Client: The site I'm looking at features a tryptophan on a helix near the start of the target, an HTH arsR-type domain-containing protein from Thermodesulfobacteriales.

The target sequence is MKWSKEAWRKVAVVEHRILRALEEGPKSVPELAEALKLSPEEVLLAVSGLLRSKKIEPQPKSRRERFFRYGLKETSEKVRGLEK

My starting minibinder, 93 residues long, is MNMLEFIKFLMKLLEKAMKKVKKASRKDLEDALEFLRNFRRGVKELIEWYKEKGASEEEAEAAAGSSEFVTEILKERVMQAIFEAMKENAKNQ

In silico complex, binder last:
Amino acid sequence: MKWSKEAWRKVAVVEHRILRALEEGPKSVPELAEALKLSPEEVLLAVSGLLRSKKIEPQPKSRRERFFRYGLKETSEKVRGLEK
Amino acid sequence: MNMLEFIKFLMKLLEKAMKKVKKASRKDLEDALEFLRNFRRGVKELIEWYKEKGASEEEAEAAAGSSEFVTEILKERVMQAIFEAMKENAKNQ
């Protein structure tokens, strides 16, 4: 009982916090972990879920960077930009 | 069992479930596999990151897999995917 519904709520909270942090610009897993005071592992779990649900996307990275930075999919994607 | 071995085990469970269901009923299993592939890639990156910070290989692997919360979520995603696939498969028979 505690394990499935509670676990899902925790993931959703972390995903929401990540989305808010990315409003400032793209961030990597370590940067998000530092910003949110979460372990990189917890951030990675939530990032993987956000990638699957297509709410974030990896940005191009240089060969010097080990981690992708993730950015929000355009909040007003051309398809979704129908609002107003 | 370290996190990479655990992920490999979960992927094997999903592959076994795929063999038991029709192709049309595999969406949730395929989604779970895609999730695990992305997560596995990130775990490998974390291990290297910990090693760059001075951890041994063994320490880095332990750190990248230390969260009981993460382990629980991975299990739940796989079991949910299998359950939904089997349920959908029964409807399509």

Consultant: Every structure here is computed, and each outcome is a model's judgment of the interface, not a measurement. Your starting binder has no reliable placement on the target.

Client: What does Q80K, in binder helix 4, do?

Consultant: It is expected to make no real difference. K80 finds no consistent partner on the target, and the start remains the working design.

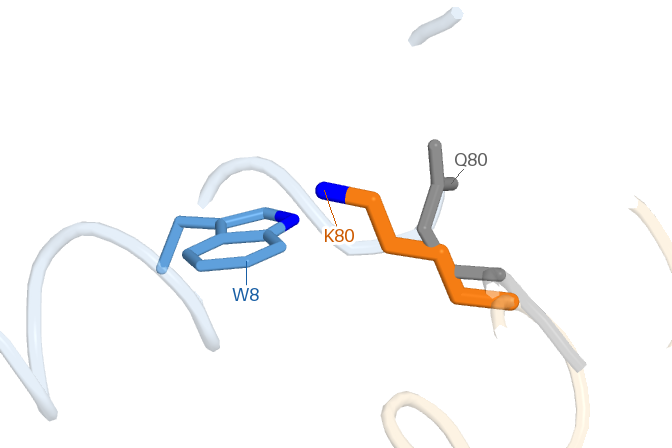
Q80K is shown with target W8; in close-ups the old side chain is gray, the new one orange and target residues blue. Only one of the repeated predictions is pictured each time, with dashes for its possible hydrogen bonds; a bond that most other predictions lack is treated as absent in the text.

Client: And F69L with I73V, both in helix 4?

Consultant: That candidate is more likely to bind, by the model, and becomes the working design. It now has a defined position, with L69 against target A7 and E42, and V73 against target A7 and L45. Smaller hydrophobic side chains may let the helix settle closer, though either swap could be responsible.

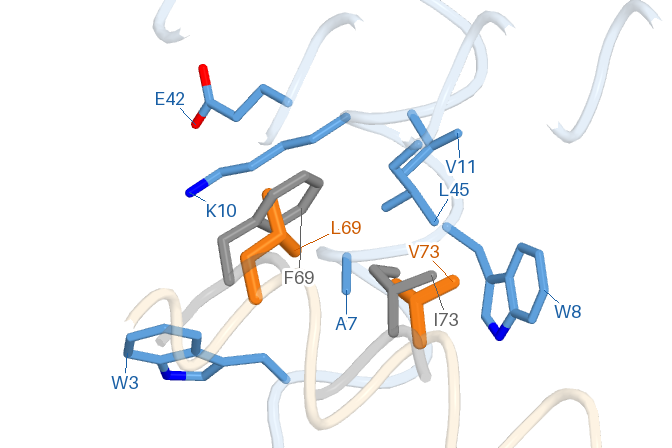
F69L and I73V are shown with target A7, E42 and L45.

Client: What about D31Y and L46A in helix 2, with E68W in helix 4?

Consultant: They are expected to hurt, so we drop them. The placement becomes uncertain. The swaps remove D31's salt bridge to target R52 and shorten L46, which rests on target P40, E41, L44 and F67. Either loss could matter, as could the bulk at 68, which only grazed target W3.

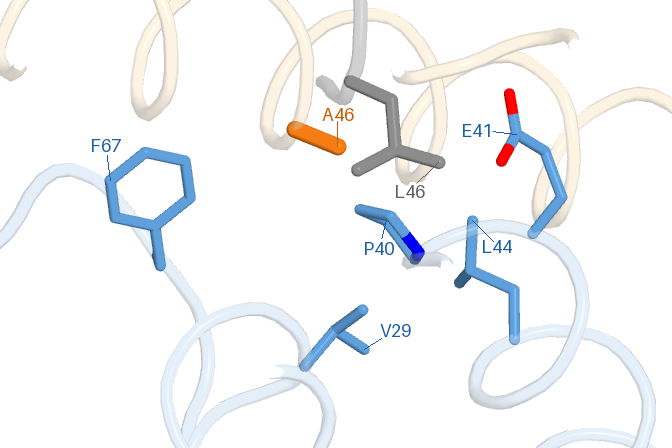
L46A is shown with target P40, E41, L44 and F67.

Client: Suppose I combine F39Y in helix 2 with E72K and Q80K in helix 4?

Consultant: The modelled interaction gets stronger, and all three join the working design. Y39 keeps the ring's contact with target L44 and L45 and also reaches S48. K72 meets target S4, and K80 lies against target W3. Binder E76 gains a hydrogen bond to target W8, while binder E45 loses its salt bridge to target R66. The credit can't be divided.

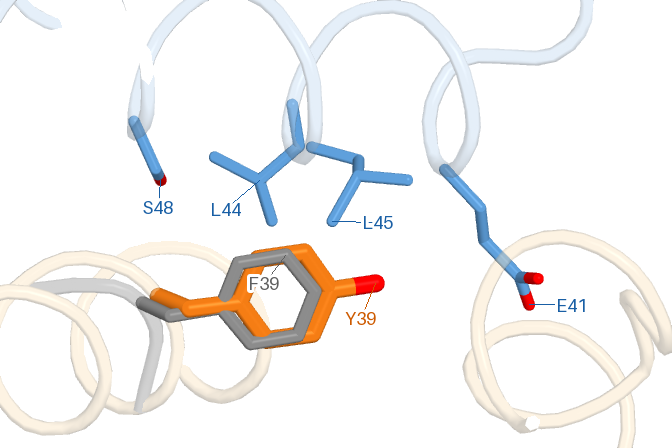
F39Y is shown with target L44, L45 and S48.

Client: How about S66I in helix 3, with E76I and R77E in helix 4?

Consultant: Much less likely to bind, by the model. The complex loses its defined arrangement. S66 had a backbone hydrogen bond with target E41, and R77 lay against target W8. E76 hydrogen-bonded to target W8 and the backbone of S4, which an isoleucine side chain cannot do. Removing R77's like charge near target R52 doesn't rescue the combination.

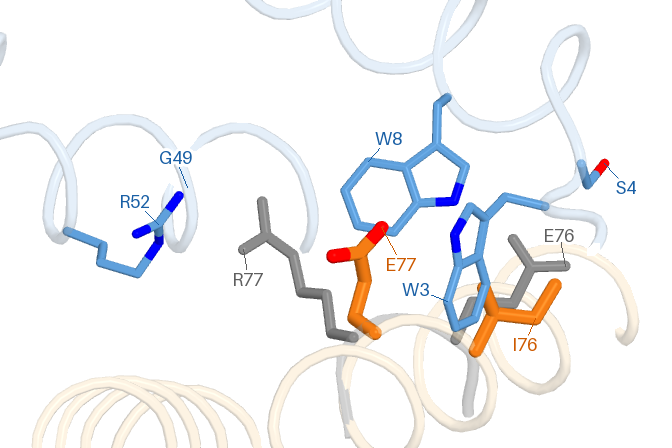
E76I and R77E, overlaid on the earlier design's pose, are shown with target S4, W8 and R52.

Client: What of Y39F, G65H in helix 3, and E76P?

Consultant: Expect them to hurt badly. No dependable placement remains. Phenylalanine at 39 was tolerated earlier, so I suspect the others: proline removes E76's hydrogen bonds and can distort a helix, while histidine adds bulk near target E41.

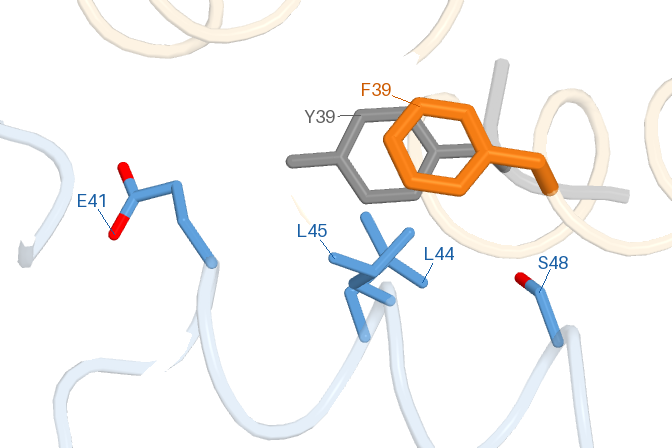
Y39F is shown with target L44, L45 and S48.

Client: And E52Y, in helix 2, with K72L?

Consultant: The modelled interaction stays about level, so the working design stands. Y52 trades a salt bridge with target R66 for packing against it, and L72 only brushes target S4 and A7. Gains and losses may cancel.

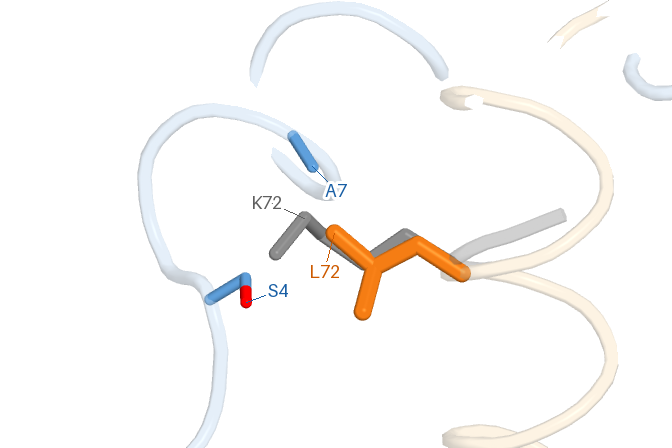
K72L is shown with target S4 and A7.

Client: How do L46Q, A64Q in helix 3, and E76K fare?

Consultant: The modelled interaction gets far weaker. The binder's position becomes unreliable. Q46 puts a polar group where leucine met target P40 and F67, and K76 cannot accept a hydrogen bond from target W8. Both are plausible causes; A64 only skimmed target E41.

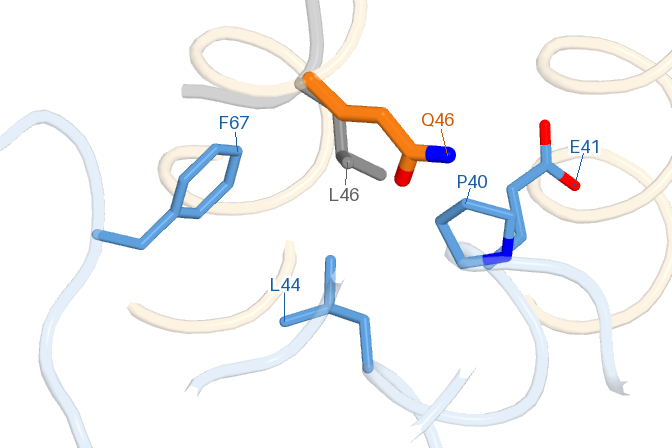
L46Q, overlaid on the earlier design's pose, is shown with target P40, E41 and F67.

Client: What about K22P in a loop, with F35L in helix 2?

Consultant: The pair is expected to help, and we carry both forward. Position 22 has no lasting target contact either way. L35 keeps target S48 but gives up phenylalanine's contacts with L45, G49 and R52. Meanwhile, binder E34 settles against target R52, and binder N38 hydrogen-bonds to the backbone of target S48. The smaller residue may make room for these neighbours, or proline may stiffen the loop.

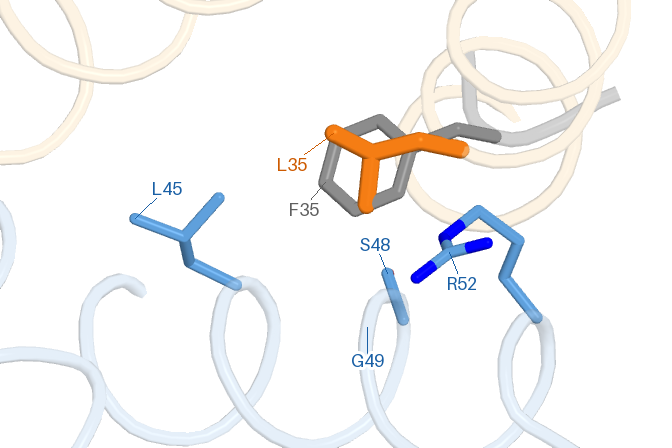
F35L is shown with target L45, S48, G49 and R52.

Client: And E52M alone?

Consultant: By the model, it is more likely to bind, so it enters the working design. The salt bridge to target R66 goes, but methionine lies along that arginine and reaches target F67, while binder L46 loses touch with F67. A flexible hydrophobic chain seems to suit this loop better than a charge.

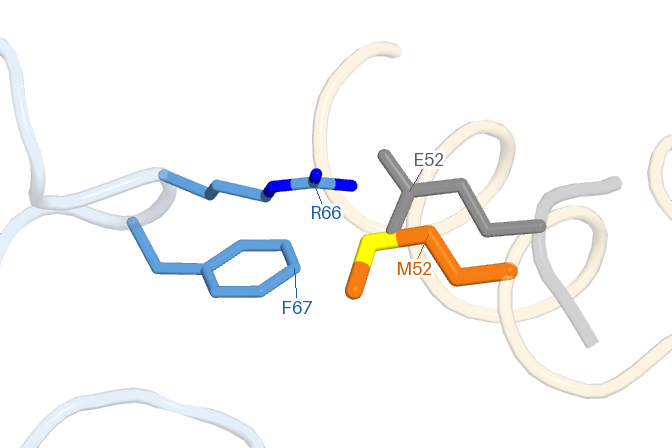
E52M is shown with target R66 and F67.

Client: What does A63Q, in helix 3, change?

Consultant: It is expected neither to help nor to hurt, and we keep alanine. Both residues merely graze target E41.

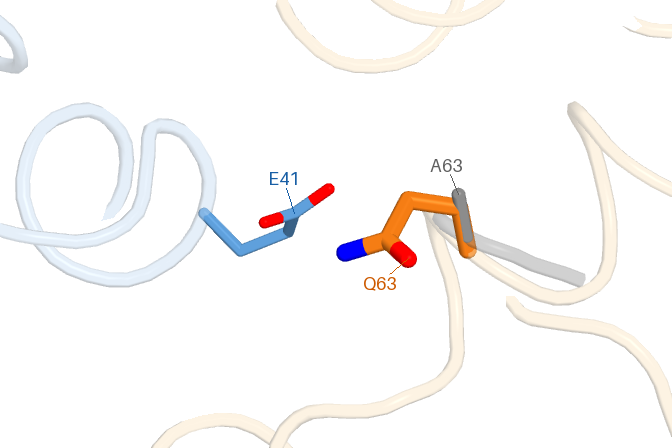
A63Q is shown with target E41.

Client: How about Y50M, in helix 2, with E76I?

Consultant: That makes the modelled interaction much weaker. The placement turns doubtful. Y50 loses the hydroxyl suited to its hydrogen bond with target E41, and position 76 loses its bonds to target S4 and W8. Both polar anchors go together, so neither can be singled out.

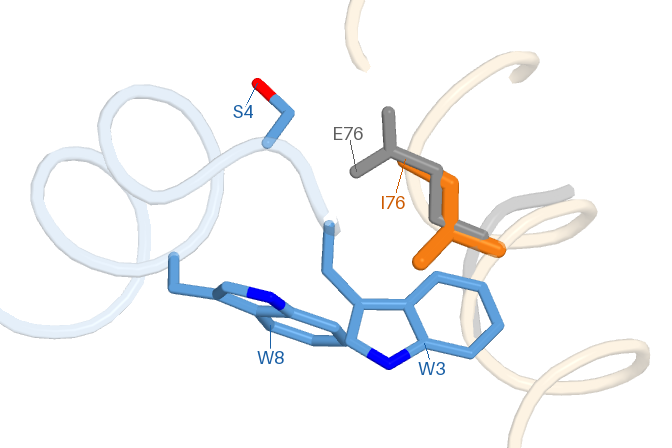
E76I is shown with target W3, S4 and W8.

Client: And E34D in helix 2, with Y39A and S66K?

Consultant: This candidate is far less likely to bind, by the model. It has no settled position. Alanine removes the ring covering target L44, L45 and S48, my main suspect, though the shorter D34 may also miss target R52. S66 has no consistent target contact in the working design.

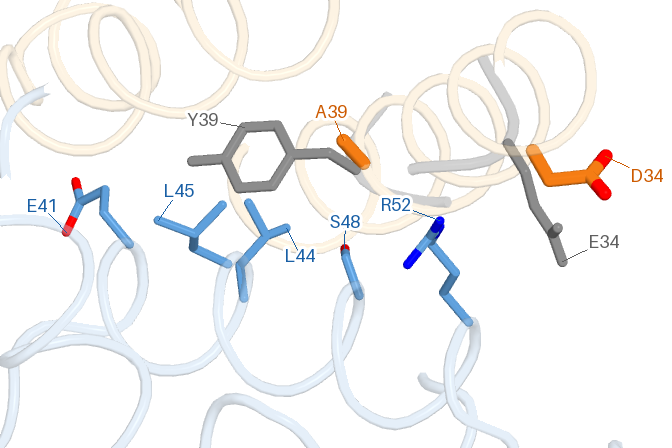
Y39A and E34D are shown with target L44, L45, S48 and R52.

Client: What about R41K in helix 2, with L46V and K72R?

Consultant: They are expected to hurt. V46 keeps target P40 and E41 but no longer reaches L44. K41 loses arginine's light touch on target L51, F68 and Y70, while R72 still meets target S4. Shorter reach in helix 2 may be the cost, despite a new hydrogen bond from binder E45 to target F68's backbone.

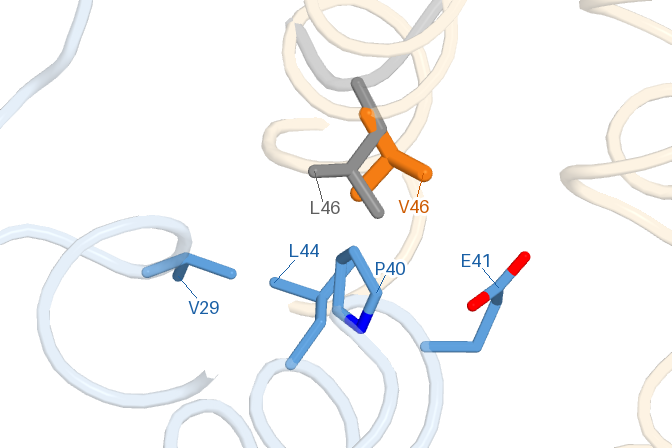
L46V is shown with target P40, E41 and L44.

Client: Suppose I make W49V in helix 2, with R77M and K80Y?

Consultant: The modelled interaction weakens sharply. W49 spanned target P30, P40 and F67, and valine holds none of them. M77 lets go of target W8, and Y80 shifts from target W3 and W8 to M1. Losing packing on both helices probably explains the drop.

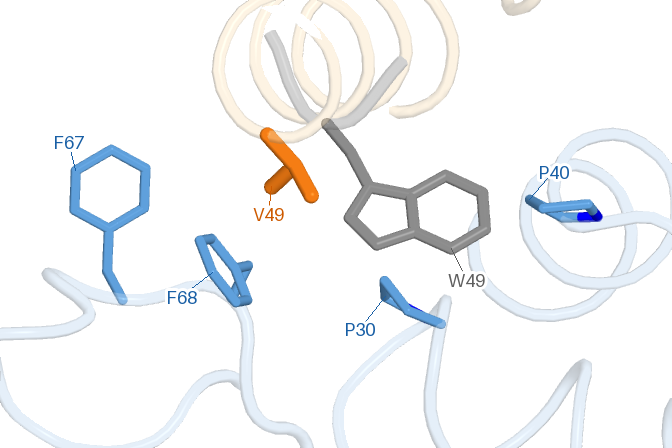
W49V is shown with target P30, P40 and F67.

Client: And Y39E alone?

Consultant: It is less likely to bind, by the model. Glutamate still touches target L44 and L45 and even adds a hydrogen bond to S48. I infer that this cannot repay replacing a ring with a charge beside leucines.

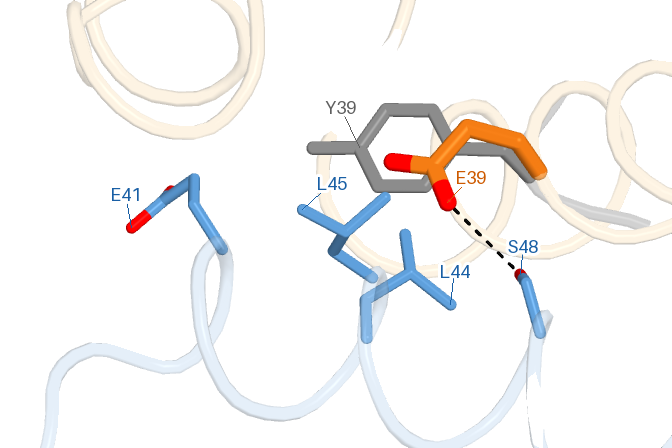
Y39E is shown with target L44, L45 and S48.

Client: What does G42K, in helix 2, do?

Consultant: It is expected to hurt severely. The binder loses its defined placement. Glycine hardly touches target L44, but it probably leaves clearance that a long, charged lysine would crowd.

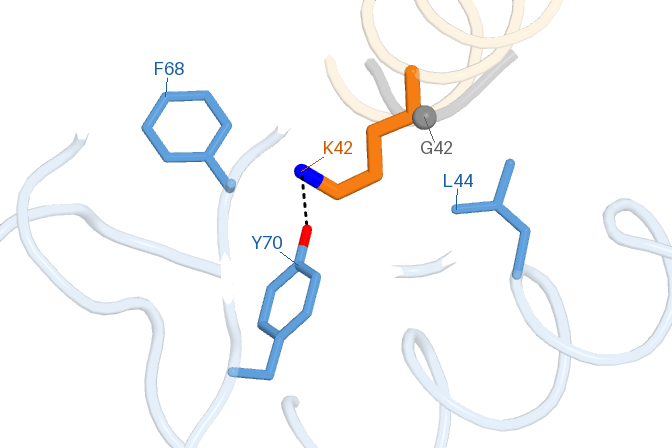
G42K is shown with target L44, F68 and Y70.

Client: How about E88A with K91E, in helix 4?

Consultant: The modelled interaction is essentially unchanged, and we keep neither. These positions make no regular target contact before or after.

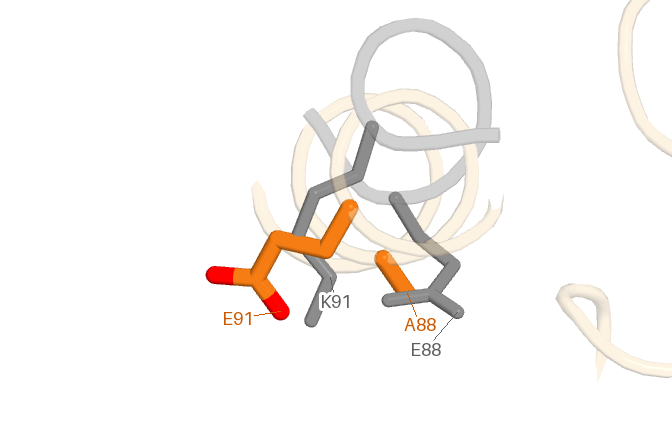
E88A and K91E are shown, with no target residue close enough to draw.

Client: Which design comes out best?

Consultant: The one carrying K22P, F35L, F39Y, E52M, F69L, E72K, I73V and Q80K. By the model, it is far more likely to bind than the start, and its interface is confidently predicted.

Its sequence is MNMLEFIKFLMKLLEKAMKKVPKASRKDLEDALELLRNYRRGVKELIEWYKMKGASEEEAEAAAGSSELVTKVLKERVMKAIFEAMKENAKNQ

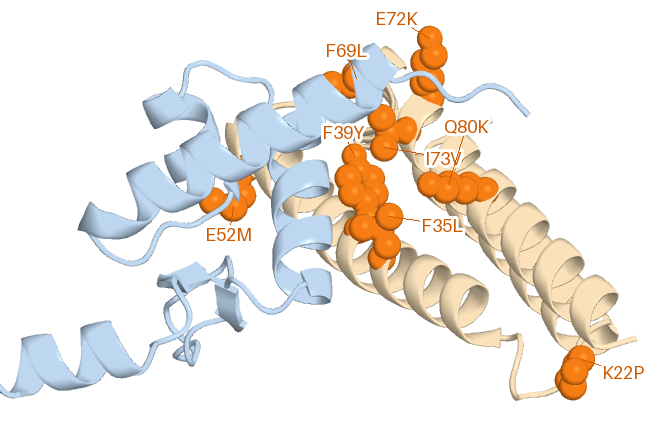
The final complex has the target in pale blue, the binder in pale orange and side chains that differ from the start as orange spheres.

Client: So what does this target want from a binder?

Consultant: The predictions favor two helices with well-fitted packing. On binder helix 2, they favor an aromatic Y39 over target L44 and L45, a full-length leucine at 46, a broad W49 over target P30, P40 and F67, and flexible M52 along target R66 and F67. On helix 4, they favor modest hydrophobic residues, L69 and V73, against target A7, with the long chains of R77 and K80 beside the target's tryptophans.

The favored design also keeps polar links from binder E76 to target S4 and W8, Y50 to target E41, N38 to target S48, and D31 to target R52, though none is tested alone. Every candidate replacing E76 fares much worse, always alongside other swaps. The clearest things to avoid, by the model, are a negative charge at binder position 39 and a bulky lysine in place of G42.